# Fitting a nanobody to a RimJ/RimL acetyltransferase

How can a binder cover a surface where acidic and basic side chains lie among aromatic rings and exposed backbone? Burying nonpolar groups is generally favorable, but polar groups stripped of water need new partners. That is the problem posed by this target, a RimJ/RimL family protein N-acetyltransferase from Bacilli.

Target sequence: MEIKTDRCTVRRFEKEDLDDFIQYRNDENWMQFQGFKGLTKQMYAKELLSEPSFLKGVQLAIINNTTNRLIGDIYLKRENYTFWIGYTISPFHAKQGYAYEVLVAIIAWLKQKGCIRINAGVSPENLASINLLKKLKFTFLSSDDGEHIYILDL

Starting nanobody: EVQLVESGGGLVQPGGSLTLSCAASGFTFDDYILAWYRQAPGKKRELVAGIDTDGDTDYADSVKGRFTISRDNAKNSVYLQMNSLRAEDTAVYYCAAITRDYSSSGGGYSYWGQGTLVTVSS

A model of the two together, with the target as the first chain:
Amino acid sequence: MEIKTDRCTVRRFEKEDLDDFIQYRNDENWMQFQGFKGLTKQMYAKELLSEPSFLKGVQLAIINNTTNRLIGDIYLKRENYTFWIGYTISPFHAKQGYAYEVLVAIIAWLKQKGCIRINAGVSPENLASINLLKKLKFTFLSSDDGEHIYILDL
Amino acid sequence: EVQLVESGGGLVQPGGSLTLSCAASGFTFDDYILAWYRQAPGKKRELVAGIDTDGDTDYADSVKGRFTISRDNAKNSVYLQMNSLRAEDTAVYYCAAITRDYSSSGGGYSYWGQGTLVTVSS
């Protein structure tokens, strides 16, 4: 599986991506709103390099086309005809429009595959993520235990 | 309501042993990576041990061979057996549940307990 944008390629994780991933994924301040963090290299390797499964959830690498270096990751989990989506851009590449660029391509790809709804969970305090979701035309659905659920119907 | 409740902390002499327990409720325990973290006064919180959903474990170098993490999914509990305790093991120990499930850039399925104090002293 490979999804290309003007500046990025979304693909499976490879062993060479792990050091770049760990650098930002274990940054407590940057990852304050993320659940998948604070693990060892061995634990990350098992989760990222194992056989991918959309039903169990999969992290995909966002690669910069110019440098061939990891700049972030996308999480996808399928539930019937719907998907849950997550994303992280490394702080070294933040605020350059990469998240929007990649998510537009991912949404188009999911629609082509028959997805009818994309779900995203976000802390109400994560204003940057909420603003991005709204720019992508997601709308608020519900609140659950301090997390806001946004949806995009396709 | 999600709860993680640590227990088993206390005062112990160097070379002694202690078992920490963490009881979980309000979420699907089997789907989570479980971990113990610790924070000593004036220090950063550090990972001590983790156990994934398949039961595979990993440990900080400072505790390898002395500490053992385990989980009992039937009891929604995770344990830390601490042997050969040293003064530098003195810290507040936190239980955490970590998930990869549908986390976007916000909101937590990473849950934390309130902590239990372990003091290793003569």

All structures and changes in binding here come from computational prediction, and none is measured. Numbering runs sequentially along each chain, without an antibody scheme. Each mutant is built from and compared with the parent sequence, the best design so far.

## CDR2 and the far end of CDR3

What does D54S+D56P+Y109F do? Computed binding goes down. The binder's Asp54 and Asp56 had formed salt bridges with target Lys46; Ser54 has no lasting contact, Pro56 merely rests against the lysine, and neighboring Asp52 loses its bridge too. Binder Phe109 still meets target Glu147 but lacks tyrosine's hydrogen bond. Leaving the lysine unpaired is a plausible cause, though no replacement is isolated.

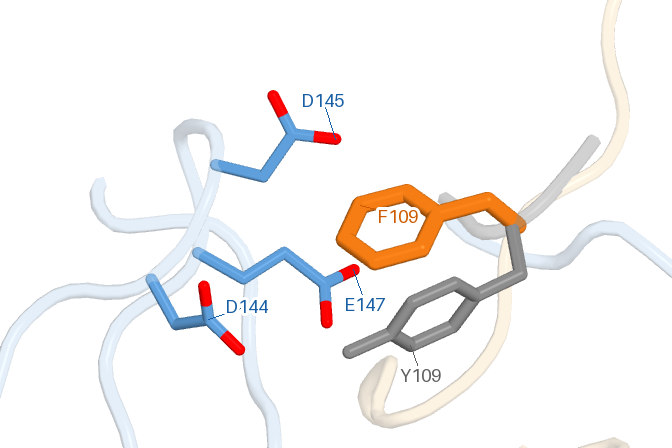
Y109F is shown near target Asp144, Asp145 and Glu147, with the old side chain gray, the new one orange and target residues blue. In every panel, a dashed line is a polar contact in that particular model; the text goes by what most predictions agree on, which may be fewer bonds.

How does S105T+G106V fare? It is predicted to be harmless, and the parent sequence stays. Binder position 105 loses hydrogen bonds to target Asn126 and Ser129, while Val106, like the glycine, only brushes the surface. Binder Ser103 gains contact with target Trp84, which may compensate.

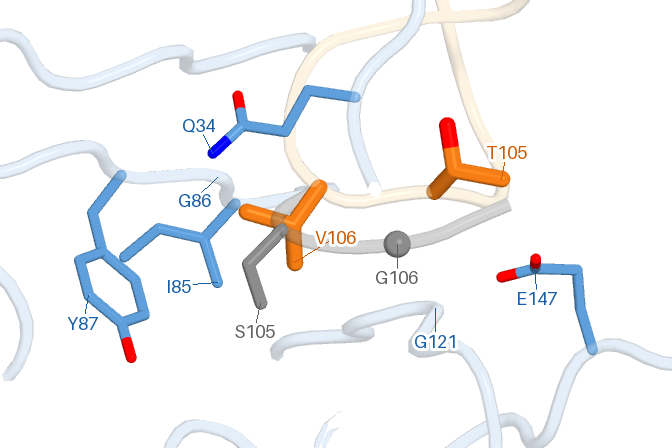
S105T+G106V appears near target Gln34, Tyr87 and Gly121, with the old binder overlaid on the new pose.

What about G106K+G108A+Y109D? Computed binding holds about level, and the mutant is set aside. The new side chains make only glancing contacts, and binder position 109 loses its hydrogen bond and packing with target Glu147. The nanobody shifts, bringing its Tyr37 and Leu47 against target Gly38 and Thr40, perhaps offsetting that loss.

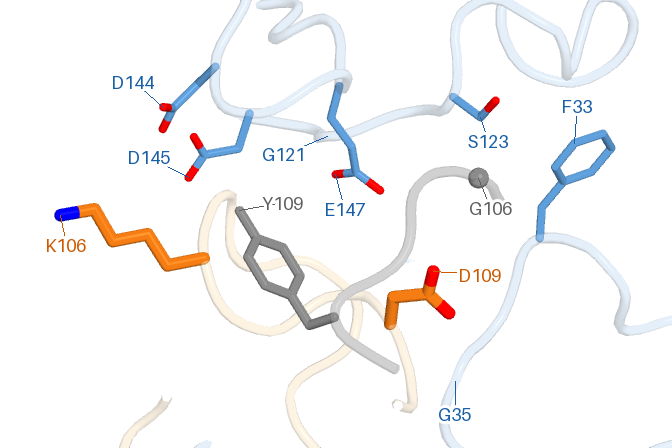
Y109D and G106K are shown with target Gly35, Asp145 and Glu147.

## CDR3 and the aromatic surface

Does Y102L+S110Q matter? It is expected to make little difference and is not kept. Binder Tyr102 lay against target Tyr75, Trp84 and Gly121, whereas the smaller leucine retains only Tyr75. Binder Gln110 reaches farther than serine, meeting target Gly35 and Lys37 and hydrogen-bonding to the latter's backbone. Gain and loss may cancel.

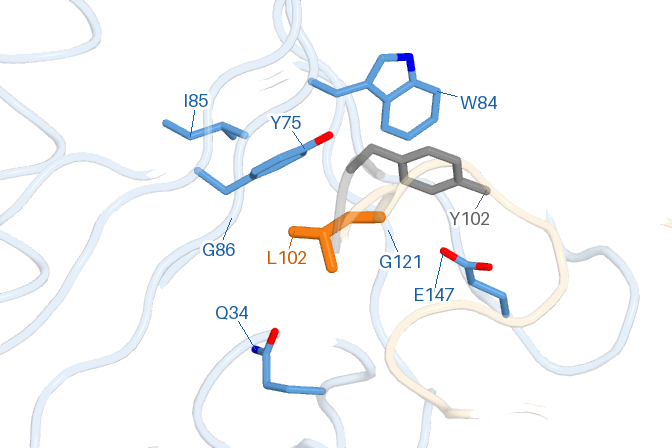
Y102L is shown beside target Tyr75, Trp84 and Gly121.

What follows from I33G+D101L+S104G? The mutant is predicted to weaken binding greatly. In the parent sequence, Ile33 covers target Leu39 and Glu47, Asp101 bonds with target Tyr75 and Lys77, and Ser104 makes only light contact. The mutant cannot be placed reliably, so lost packing, lost charge pairing and a floppier loop are only candidate explanations.

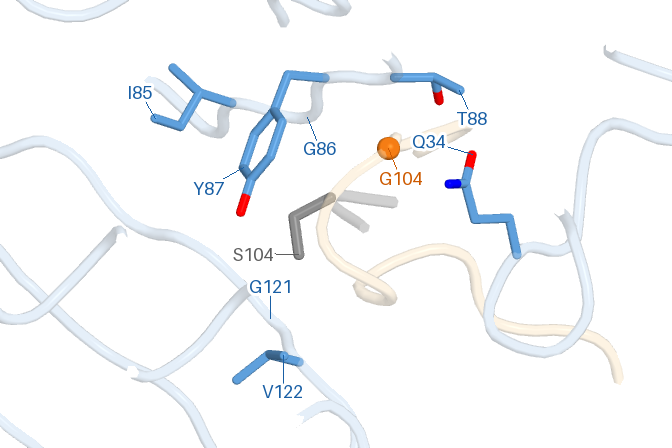
S104G is shown near target Ile85, Gly86, Tyr87 and Gly121.

How does I98F+S105G compare? It is expected to hurt. Binder Ile98 had rested on target Phe36, and binder Ser105 had hydrogen-bonded to target Asn126 and Ser129. Again no trustworthy pose emerges. The ring may fit poorly or the glycine may loosen the loop, but neither can be singled out.

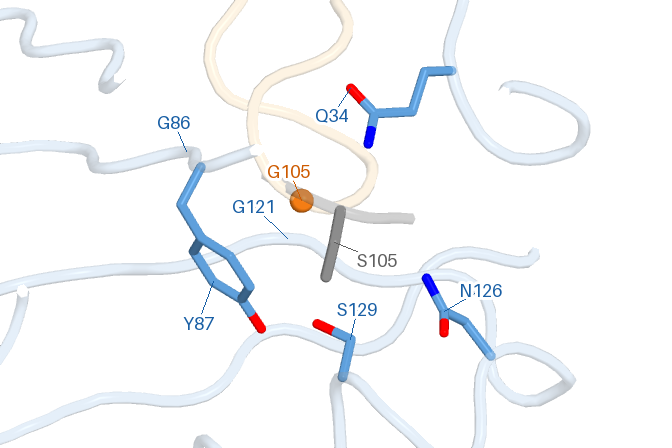
S105G appears with target Gly121, Asn126 and Ser129.

What happens with R100H+D101F+S104F? Computed binding falls. Binder Phe104 makes contacts that serine lacked, nestling among target Ile85, Tyr87, Leu103 and Leu133. However, binder His100 and Phe101, while touching target aromatic rings, give up the salt bridges to target Glu47 and Lys77. Extra nonpolar contact apparently need not repay lost charge pairing.

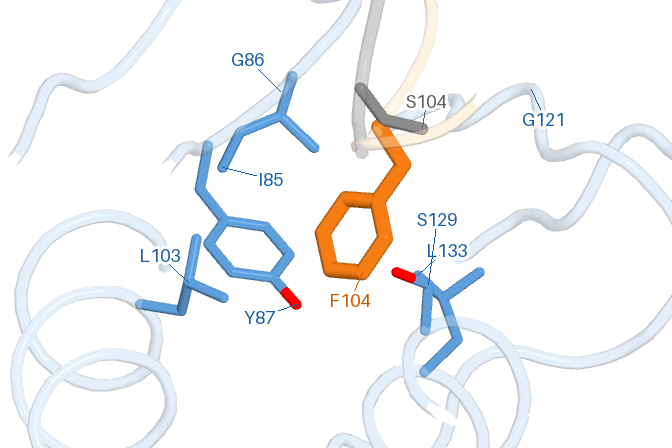
S104F is shown among target Ile85, Tyr87, Leu103 and Leu133.

## Around the target's Met43 and Trp84

What is the effect of G50I? It is predicted to be harmful. Binder Gly50 in CDR2 scarcely reaches target Met43, while isoleucine presses against both Met43 and Leu39. That methionine gains contact with binder Asp52 and loses it with binder Asp58, suggesting that bulk here disturbs an existing fit.

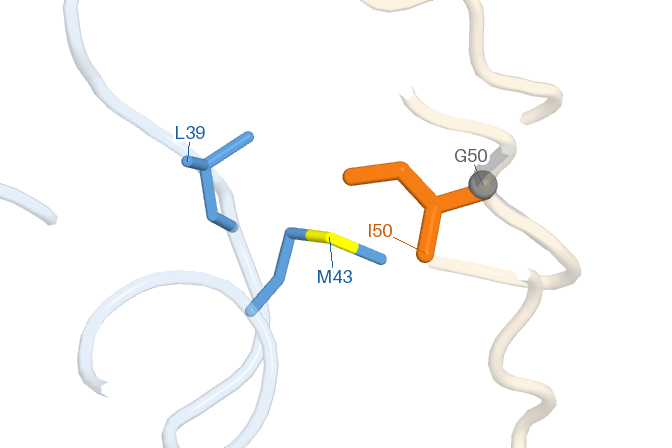
G50I is shown beside target Leu39 and Met43.

What is the effect of S103P? Computed binding goes up, and this mutant becomes the parent sequence. The binder's serine only skimmed the target, whereas proline lies against target Trp84, although binder Arg100 loses packing with target Glu47. Proline offers a nonpolar ring and restricts the backbone. That restraint may matter, since serine reached the same tryptophan in S105T+G106V without a net gain.

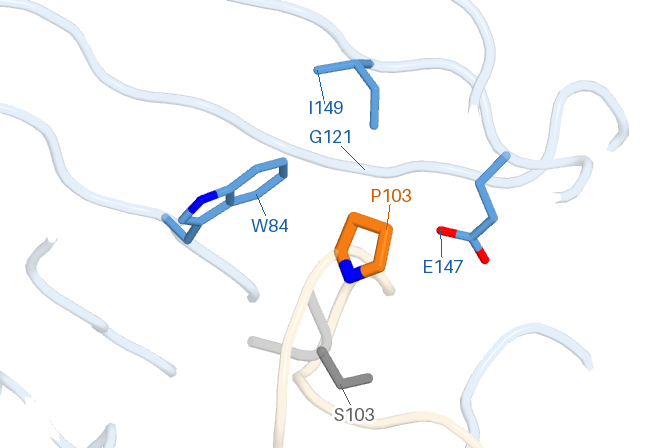
S103P appears near target Trp84, Glu147 and Ile149, with the old binder overlaid on the new pose.

Where does D56W+R100V+D101E lead? It is predicted to weaken binding. Binder Trp56 spreads over target Gln42, Met43 and Lys46 but cannot keep aspartate's salt bridge to that lysine. Binder Val100 loses arginine's bridge to target Glu47 and its hydrogen bonds to target Gly57 and Tyr75. The pose shifts, though binder Glu101 still pairs with target Lys77. Trading charges for nonpolar contact again seems costly.

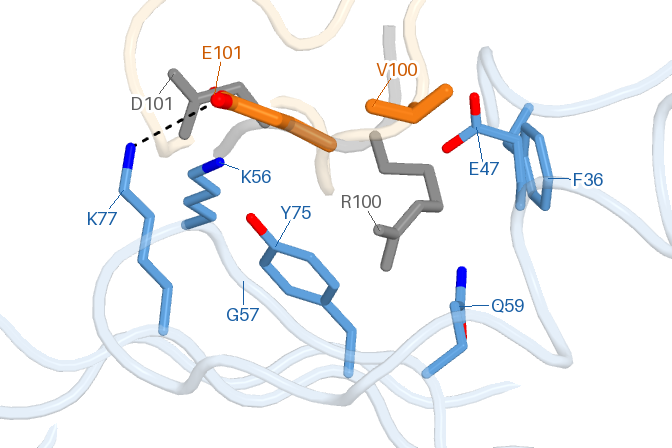
R100V and D101E are shown with target Phe36, Glu47, Tyr75 and Lys77.

Does L34M change anything? Computed binding is essentially unchanged, so leucine stays. Neither residue at this CDR1 position contacts the target consistently. New backbone hydrogen bonds from CDR3 to target Gln34 and Tyr87 bring no evident benefit.

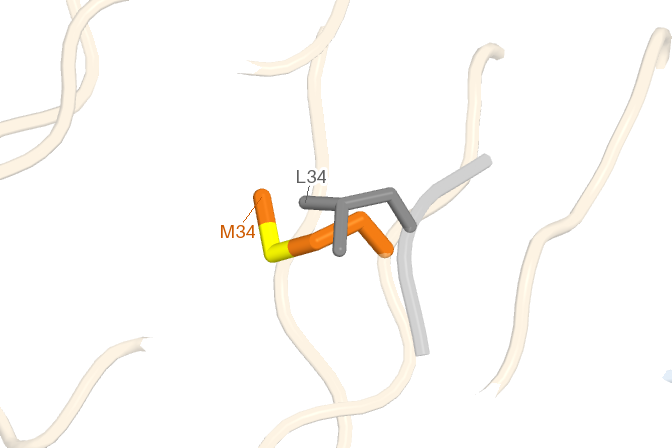
L34M is shown with no target residue close enough to draw.

## The charged edges and their neighbors

How does Y32F+T53K+Y109R fare? It is predicted to strengthen binding, and all three replacements are carried forward. Binder Tyr109, which in the parent sequence only grazes target Gly35, gives way to an arginine that bridges to target Asp145 and Glu147 and hydrogen-bonds to the aspartate's backbone. Binder positions 32 and 53 lack lasting contacts before and after. A positive charge at this acidic patch is the likeliest explanation, though untested alone.

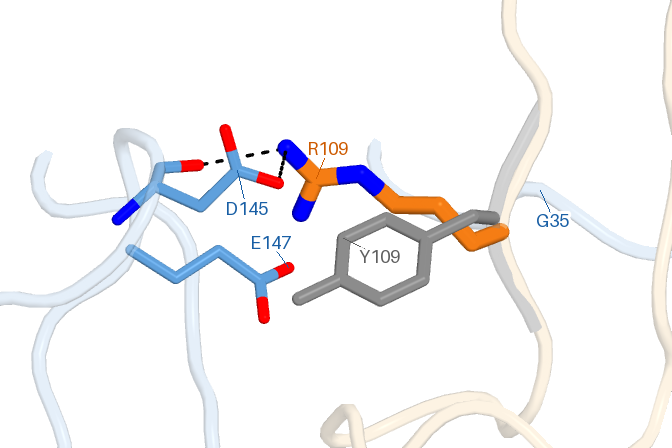
Y109R is shown with target Gly35, Asp145 and Glu147.

What does S104G do by itself? It is predicted to be harmless, but is not adopted. Both serine and glycine make only faint contact with target Gly121 and Glu147. This points toward I33G or D101L in the earlier triple mutant's large decline, although the parent sequence has since changed.

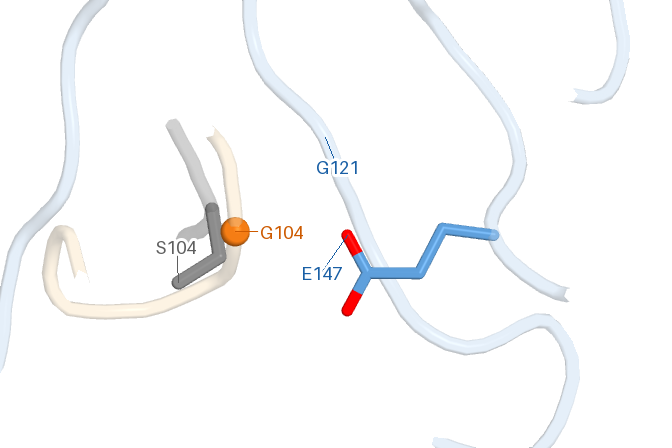
S104G appears beside target Gly121 and Glu147.

What about D30S+D54A? It is expected to help, and both replacements enter the parent sequence. Binder position 30 has no stable contact either way, and Ala54 gives up a salt bridge to target Lys46. Elsewhere, binder Lys53 now pairs with target Glu47, and binder Asp101 regains its hydrogen bond to target Tyr75. Removing nearby acids may free the binder's lysine to face the target.

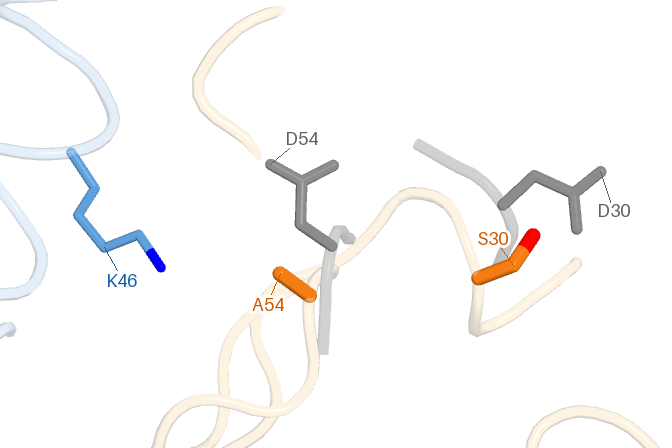
D54A and D30S are shown with target Lys46.

What comes of G50H+K53L? Computed binding goes down sharply. Unlike glycine, binder His50 hydrogen-bonds to target Thr40 and presses on target Met43, but binder Asp58 and Tyr37 lose packing with target Thr40 and Gly38. Binder Leu53 also forfeits lysine's bridge to target Glu47. Crowding would agree with G50I, though the lost charge may share the blame.

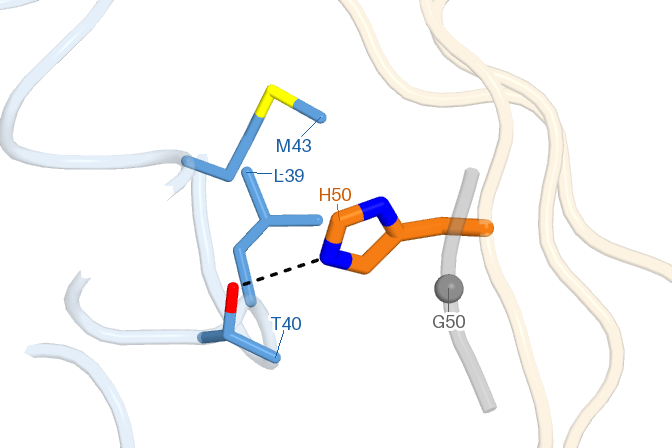
G50H is shown beside target Leu39, Thr40 and Met43.

## The whole interface

The best design carries D30S+Y32F+T53K+D54A+S103P+Y109R. Its computed binding is far better than the starting nanobody's, and its interface is modelled with confidence.

Its sequence: EVQLVESGGGLVQPGGSLTLSCAASGFTFSDFILAWYRQAPGKKRELVAGIDKAGDTDYADSVKGRFTISRDNAKNSVYLQMNSLRAEDTAVYYCAAITRDYPSSGGGRSYWGQGTLVTVSS

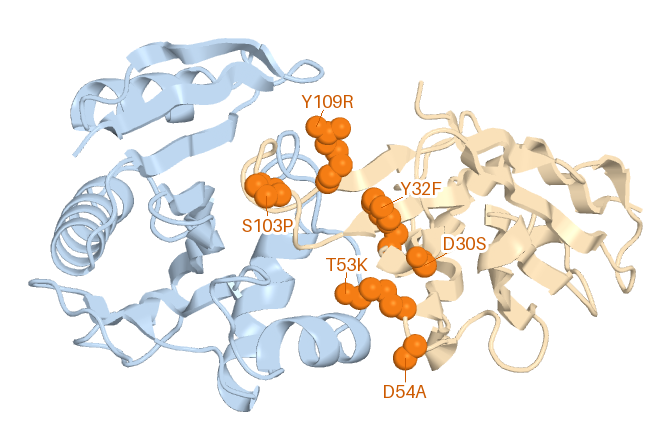
The final complex has the target in pale blue, the binder in pale orange and side chains that differ from the start as orange spheres.

The predictions favor a binder that answers the target's charges: Asp52 and Asp56 for target Lys46, Lys53 and Arg100 for target Glu47, Asp101 for target Lys77, and Arg109 for target Asp145. They also favor nonpolar Ile33 and Ile98 over the target's Phe36, Leu39 and Met43, and a compact proline at binder position 103 against target Trp84. Binder Tyr37 and Asp58 add hydrogen bonds to target Gly38 and Thr40.

Binder positions 34, 102, 106 and 110 appear tolerant, and alanine can serve at 54. The predictions disfavor bulk at binder position 50, leaving target Lys46 without an acidic partner, and combinations that exchange the salt bridges of binder positions 56, 100 and 101 for nonpolar contact.